Biochemist: The target is a PqqD family protein from Paenibacillus, and the site is a mostly helical surface bordered by strands and loops. The binder is a nanobody.

Target: MKIARSEETATTSLSEECIVLDINNGEYFGLEGALMELWLELETGTREFDQILSKWKSEFDQSEAELTDILQNAIQELWAKNLVKVDAS

Starting binder: EVQLVESGGGLVQPGRSLTLSCAASGFTFSINAMGWYRQAPGKQRELVAAIYRESINYADSVKGRFTISRDNAKNSIYLQMNSLRPEDTALYYCAALVLSELALYWGQGTQVTVSS

The predicted pose of the binder on its target:
Amino acid sequence: MKIARSEETATTSLSEECIVLDINNGEYFGLEGALMELWLELETGTREFDQILSKWKSEFDQSEAELTDILQNAIQELWAKNLVKVDAS
Amino acid sequence: EVQLVESGGGLVQPGRSLTLSCAASGFTFSINAMGWYRQAPGKQRELVAAIYRESINYADSVKGRFTISRDNAKNSIYLQMNSLRPEDTALYYCAALVLSELALYWGQGTQVTVSS
């Protein structure tokens, strides 16, 4: 699964969150925790699910099963907000 | 096999209402994000509404007129469309993000036509 930021967004980073504007809808989203971490992973372009998961396994003490759940939930949240697009690998 | 089957489309007059349904099978329904998209002739497919747990998102053009809902017991999502306008004319697609397969699935679509 490939994940990328939707087009036409603007990001402002604060210390503990990102504020994301959906330019076409004029909506603001505050992203914290895992949502912020996923959003930041996508800053430089499209990422594979396994690439993000591998990076998180090296950075966090949680188990692979826990990190897989967290990443899956984060993708679904951002997809439902229309902030990310997903595609087959 | 994942299947999404839309129904409830048709020809209606402006200002009338329709309810679209999408029956899902082949995955664990309750834990996956789902949504409605639409595509008018010559235009790109666009989001109408999406639902994940308690999070609901609408396109600005349909806010206040359309309502997405979810019935986990029936493995279905719905789109209640009120105050329909000619610009709502499109093929409406059900979508599911099925993370056990790391894939986005689409239904075949149901046509909604709003005309006098």

How do they meet?

Structural biologist: Every structure here is predicted, and every effect rests on a computed assessment of the interface, not a measurement. Numbering is sequential along each chain, not by antibody convention. The binder's Ala33, Tyr37, Ala95, Leu97 and Leu104 surround target Trp79. CDR2 lies along target Asn73 to Lys81, while CDR3 reaches target Met1 and Phe49.

Biochemist: Is predicted binding worse or better with A33P/I51V/Y52R?

Structural biologist: Far worse. In CDR1, proline lacks an amide hydrogen and loses Ala33's backbone hydrogen bond to target Gln76. In CDR2, Arg52 keeps tyrosine's bond to target Asn73, and position 51 loses a marginal contact. No single swap can be blamed.

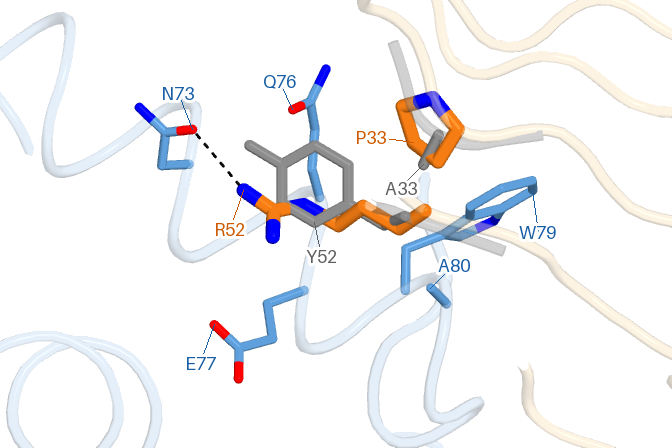
Y52R and A33P near target Asn73, Gln76 and Trp79, with old side chains gray, new ones orange and target residues blue. Only one of the repeated predictions is pictured each time, with dashes for its possible hydrogen bonds; the description keeps to bonds found in a majority of the models.

Biochemist: Quick check on L102I: gain, loss, or wash?

Structural biologist: A predicted loss. Both isomers sit in CDR3 against target Met1 and Phe49, so the contacts don't explain it. Branching nearer the backbone may fit less comfortably.

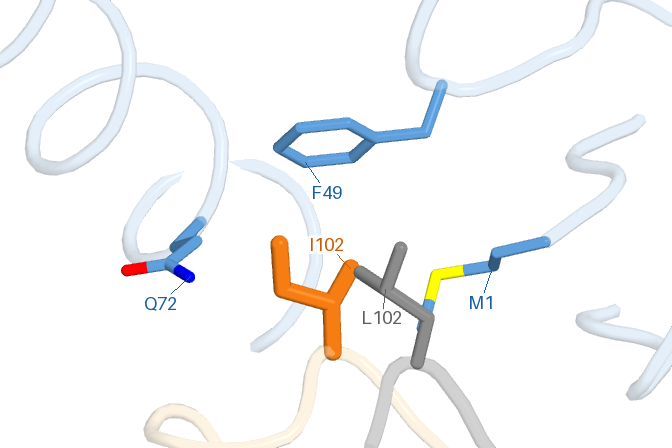
L102I beside target Met1, Phe49 and Gln72.

Biochemist: What does A33K/Y52R/S55M do to the modelled strength of the complex?

Structural biologist: Weakens it greatly, and the mutant cannot be placed reliably. Lysine may be too long for Ala33's spot against target Gln76 and Trp79, but the two CDR2 swaps could also be responsible.

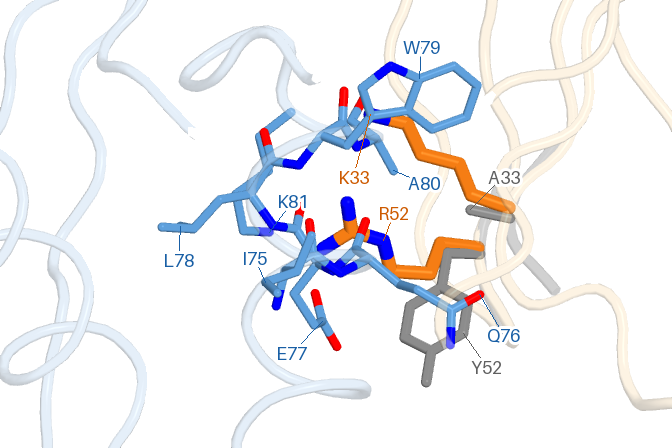
Y52R and A33K laid onto the earlier pose, near target Gln76, Glu77 and Trp79.

Biochemist: Should I prioritize I51F when choosing binders to make?

Structural biologist: No particular reason; predicted binding is about the same. Either side chain leaves this CDR2 position only grazing target Ala80.

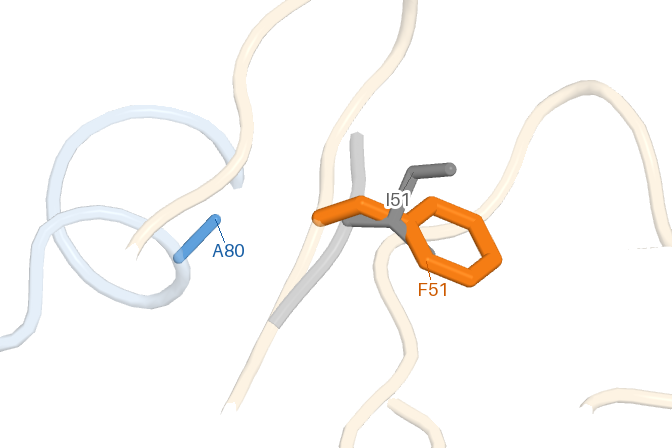
I51F beside target Ala80.

Biochemist: Is binding expected to be worse or better with N32R?

Structural biologist: Neither. This CDR1 residue stays at the fringe of target Gln76. Contacts appear elsewhere, including a hydrogen bond from binder Arg53 to target Asn73, without evident benefit.

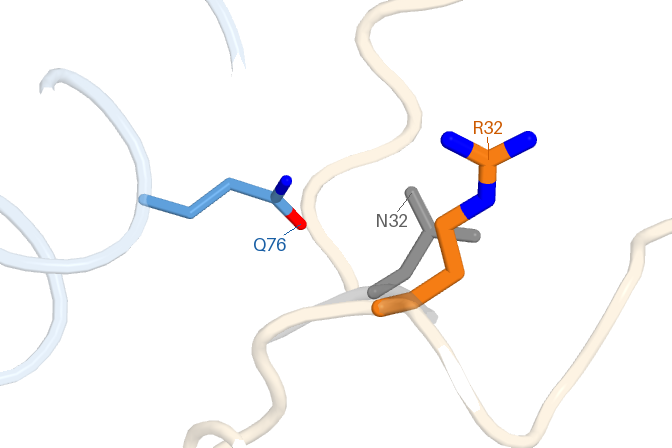
N32R beside target Gln76.

Biochemist: And G35Y: gain, loss, or wash?

Structural biologist: A large predicted loss, with no trustworthy arrangement of the complex. Gly35 in CDR1 lies just within reach of target Trp79, so there is probably no room for a ring.

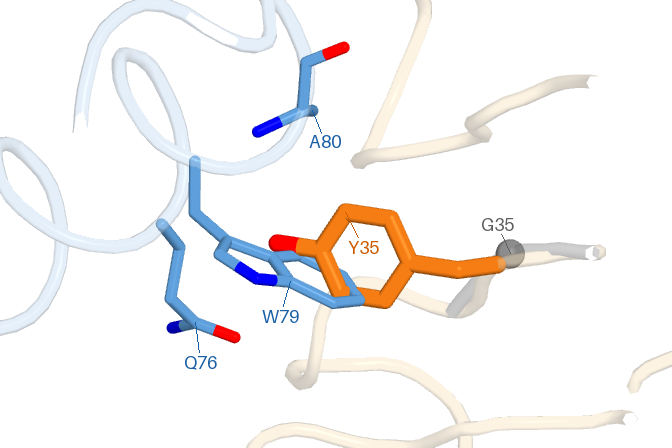
G35Y laid onto the earlier pose, near target Gln76, Trp79 and Ala80.

Biochemist: What does Y52T do to the complex?

Structural biologist: Strengthens it in the prediction, making this the running best. Tyrosine hydrogen-bonds to target Asn73 and lies against Gln76 and Glu77. The shorter threonine bonds to Glu77 instead, which may outweigh binder Asn57 losing its bond to target Lys81's backbone.

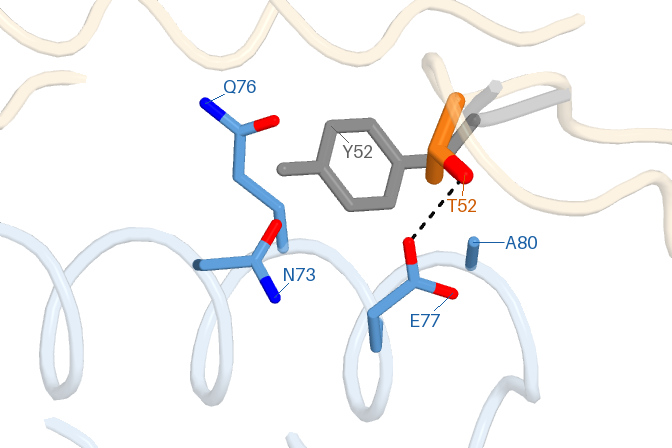
Y52T among target Asn73, Gln76 and Glu77.

Biochemist: Should I prioritize adding L99M?

Structural biologist: Yes; predicted binding rises, and it joins Y52T in the running best. Leucine in CDR3 touches target Gln72 and Gln76, while methionine also reaches target Met1 and Ile75. Its longer, flexible chain probably fills this partly hydrophobic patch better.

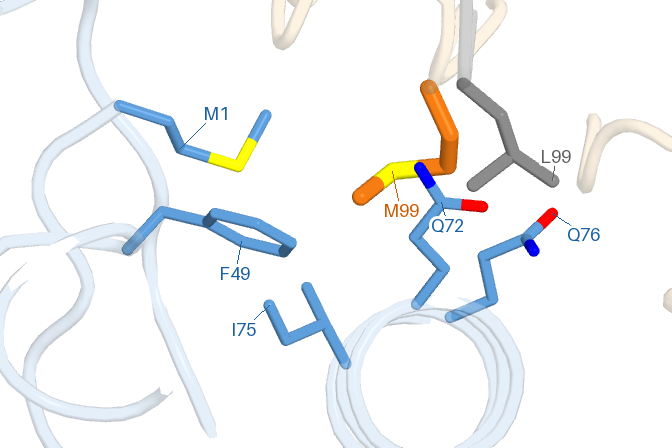
L99M among target Met1, Gln72, Ile75 and Gln76.

Biochemist: Is computed binding worse or better with L102Q?

Structural biologist: Neither, so it isn't kept. Glutamine still rests on target Met1 and Phe49 and adds a hydrogen bond to Met1's backbone. The cost of shedding water from its amide may cancel that.

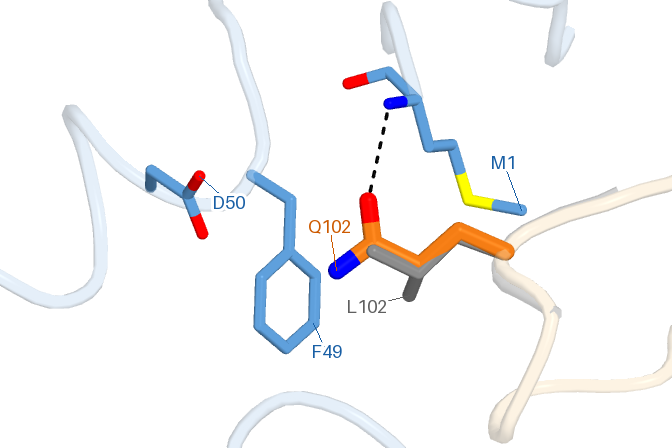
L102Q beside target Met1, Phe49 and Asp50.

Biochemist: Gain, loss, or wash for M34W/T52Y/L102Q?

Structural biologist: A predicted gain, and all three enter the running best. Tyr52 regains target Asn73, Gln102 bonds to target Met1's backbone, and binder Glu54 no longer sits near the like-charged target Glu77. Binder Ala33 loses its hydrogen bond, though. In CDR1, Trp34 only brushes target Trp79, as methionine does. Since L102Q alone is neutral and threonine beats tyrosine earlier, Trp34 may act indirectly, but no mutant isolates it.

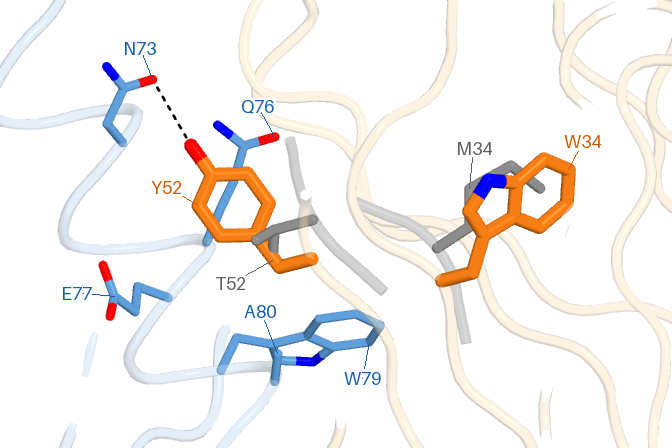
T52Y and M34W near target Asn73, Glu77 and Trp79.

Biochemist: What does S30G do to the modelled strength?

Structural biologist: Nothing notable. This CDR1 position makes no lasting contact with the target, with or without its hydroxyl.

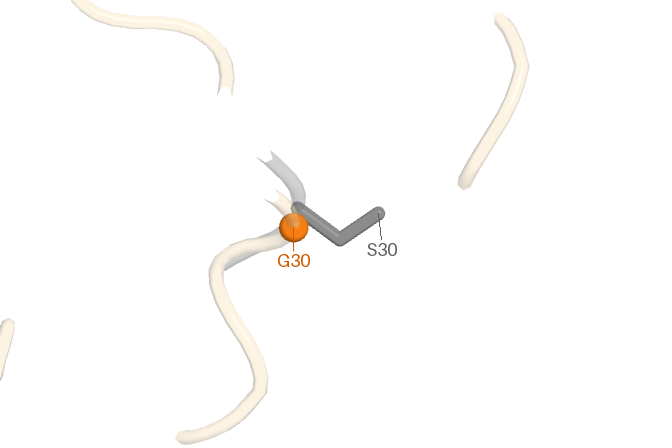
S30G, with no target residue near enough to draw.

Biochemist: Does S55D deserve priority?

Structural biologist: Not particularly; expected binding holds steady. Serine in CDR2 hardly meets target Glu77, and aspartate puts a like charge near it. Water may screen the repulsion at this edge.

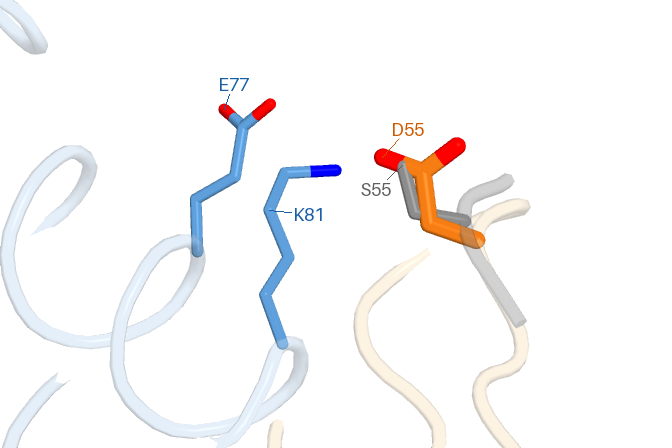
S55D near target Glu77 and Lys81.

Biochemist: Is predicted binding worse or better with A95V?

Structural biologist: Neither. Both CDR3 residues touch target Trp79, but with valine, the framework's Tyr37 loses contact with that ring. The extra bulk may simply trade one contact for another.

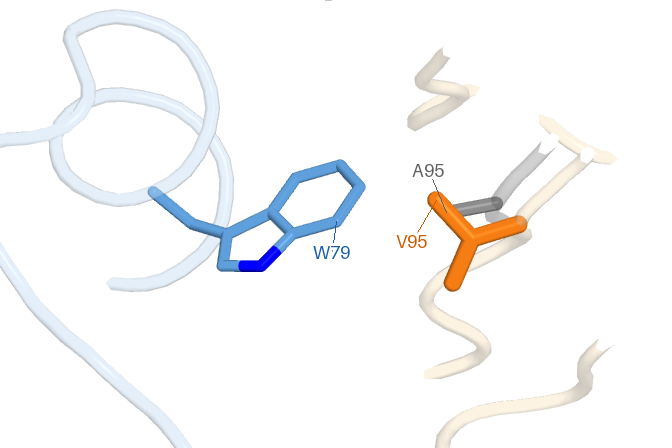
A95V beside target Trp79.

Biochemist: Quick check on L104Y: gain, loss, or wash?

Structural biologist: A large predicted loss. Leucine in CDR3 nestles against target Trp79 and Val86, whereas tyrosine keeps only Trp79. Hydrogen bonds to target Met1, Asn25 and Ala80 also vanish, suggesting that the ring shifts the whole binder.

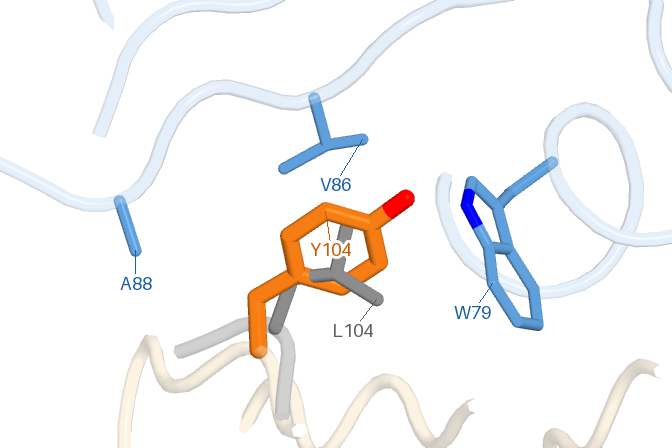
L104Y near target Trp79, Val86 and Ala88.

Biochemist: How does Q102K affect the computed strength?

Structural biologist: Not notably. Lysine stays against target Met1 and Phe49, exchanging the bond to Met1's backbone for a salt bridge with target Asp50, apparently an even trade.

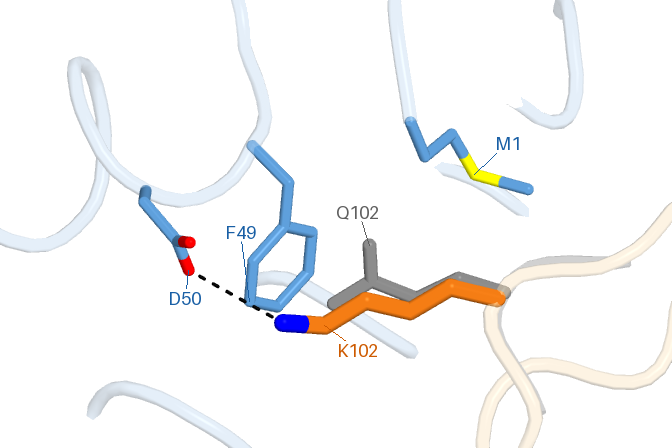
Q102K beside target Met1, Phe49 and Asp50.

Biochemist: Should I prioritize W34M/Y52N/M99L?

Structural biologist: No; predicted binding falls sharply. Asn52 touches target Ala80 in place of Asn73, Gln76 and Glu77. Leu99 gains a backbone bond to target Gln72 but gives up Met1, Phe49 and Ile75, and binder position 34 stays marginal. Lost packing is a plausible cause, though the swaps can't be separated.

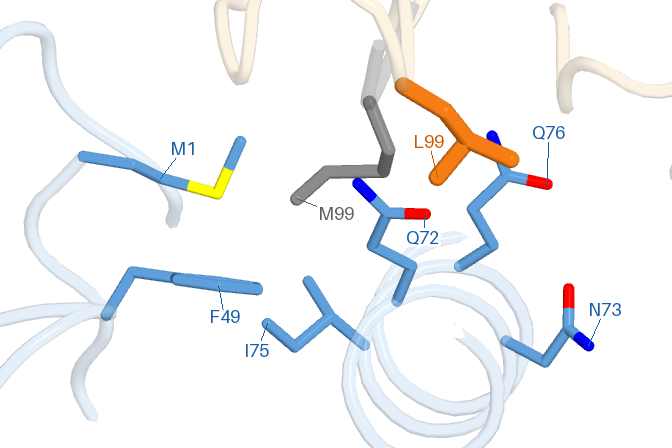
M99L among target Met1, Phe49, Gln72 and Ile75.

Biochemist: Is modelled binding worse or better with R53L/A59T/L104S?

Structural biologist: Far worse. In CDR2, position 53 loses its hydrogen bond to target Asn73, and 59 its faint touch on target Asn25. Ser104 leaves target Trp79 and Val86 and bonds to the backbone of target Gly26. Losing leucine's hydrophobic bulk may matter, but that swap isn't tested alone.

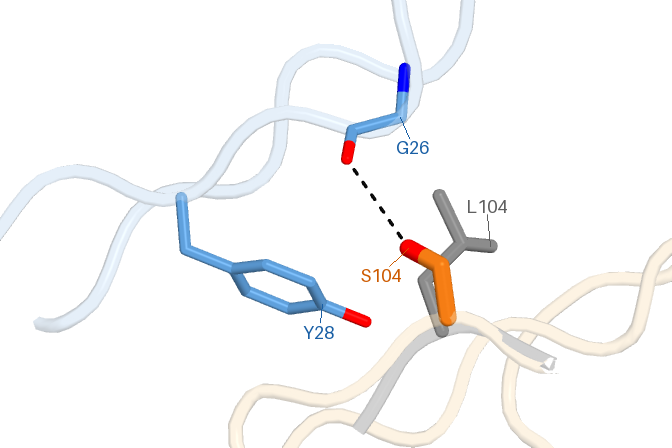
L104S near target Gly26 and Tyr28, with the old binder laid onto the new pose.

Biochemist: Is N57I one to prioritize?

Structural biologist: No particular reason; predicted binding is essentially unchanged. Asparagine in CDR2 hydrogen-bonds to the backbones of target Ala80 and Lys81. Isoleucine leans on both and on target Asn82, so packing seems to compensate.

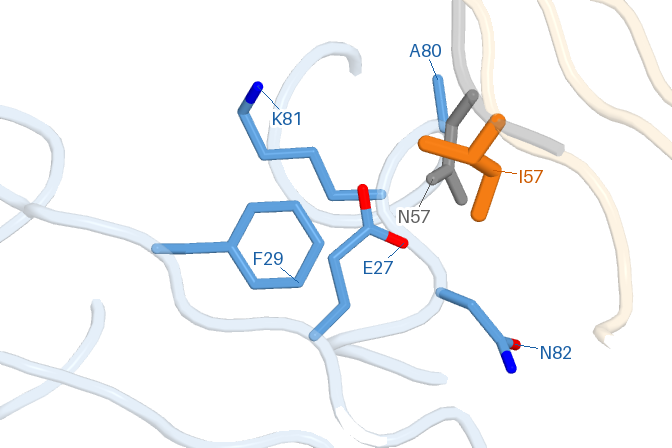
N57I near target Ala80, Lys81 and Asn82.

Biochemist: Which design is best overall?

Structural biologist: The one carrying M34W/L99M/L102Q, with Tyr52 restored. It has a confidently modelled interface and is predicted to bind far better than the start.

Final binder: EVQLVESGGGLVQPGRSLTLSCAASGFTFSINAWGWYRQAPGKQRELVAAIYRESINYADSVKGRFTISRDNAKNSIYLQMNSLRPEDTALYYCAALVMSEQALYWGQGTQVTVSS

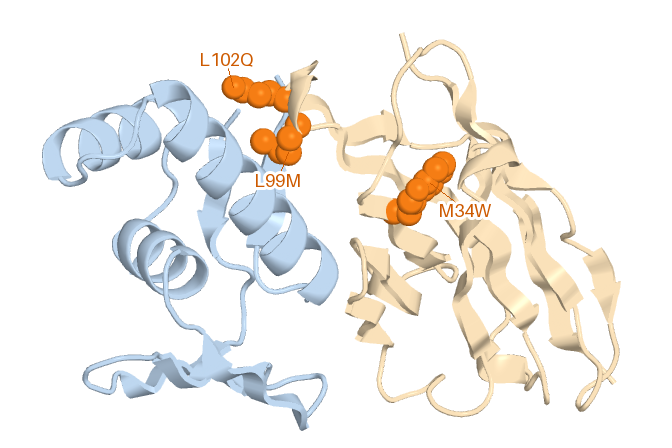
The final complex, target pale blue and binder pale orange, with side chains that differ from the start as orange spheres.

Biochemist: So what does this target want from a binder?

Structural biologist: The predictions favor a snug hydrophobic rim around target Trp79, made of binder Ala33, Tyr37, Ala95, Leu97 and Leu104. They favor flexible methionine at 99, reaching target Met1, Phe49 and Ile75. Binder position 102 accepts leucine, glutamine or lysine, none of which branches next to the backbone. Position 52 does well with a hydroxyl: threonine bonding to target Glu77, or tyrosine to target Asn73 in the company of binder Trp34 and Gln102. Position 57 can either hydrogen-bond or pack.

They disfavor tyrosine at binder positions 35 and 104, and isoleucine at 102. Proline or lysine at 33, arginine or asparagine at 52, and serine at 104 are also suspect, though seen only alongside other swaps.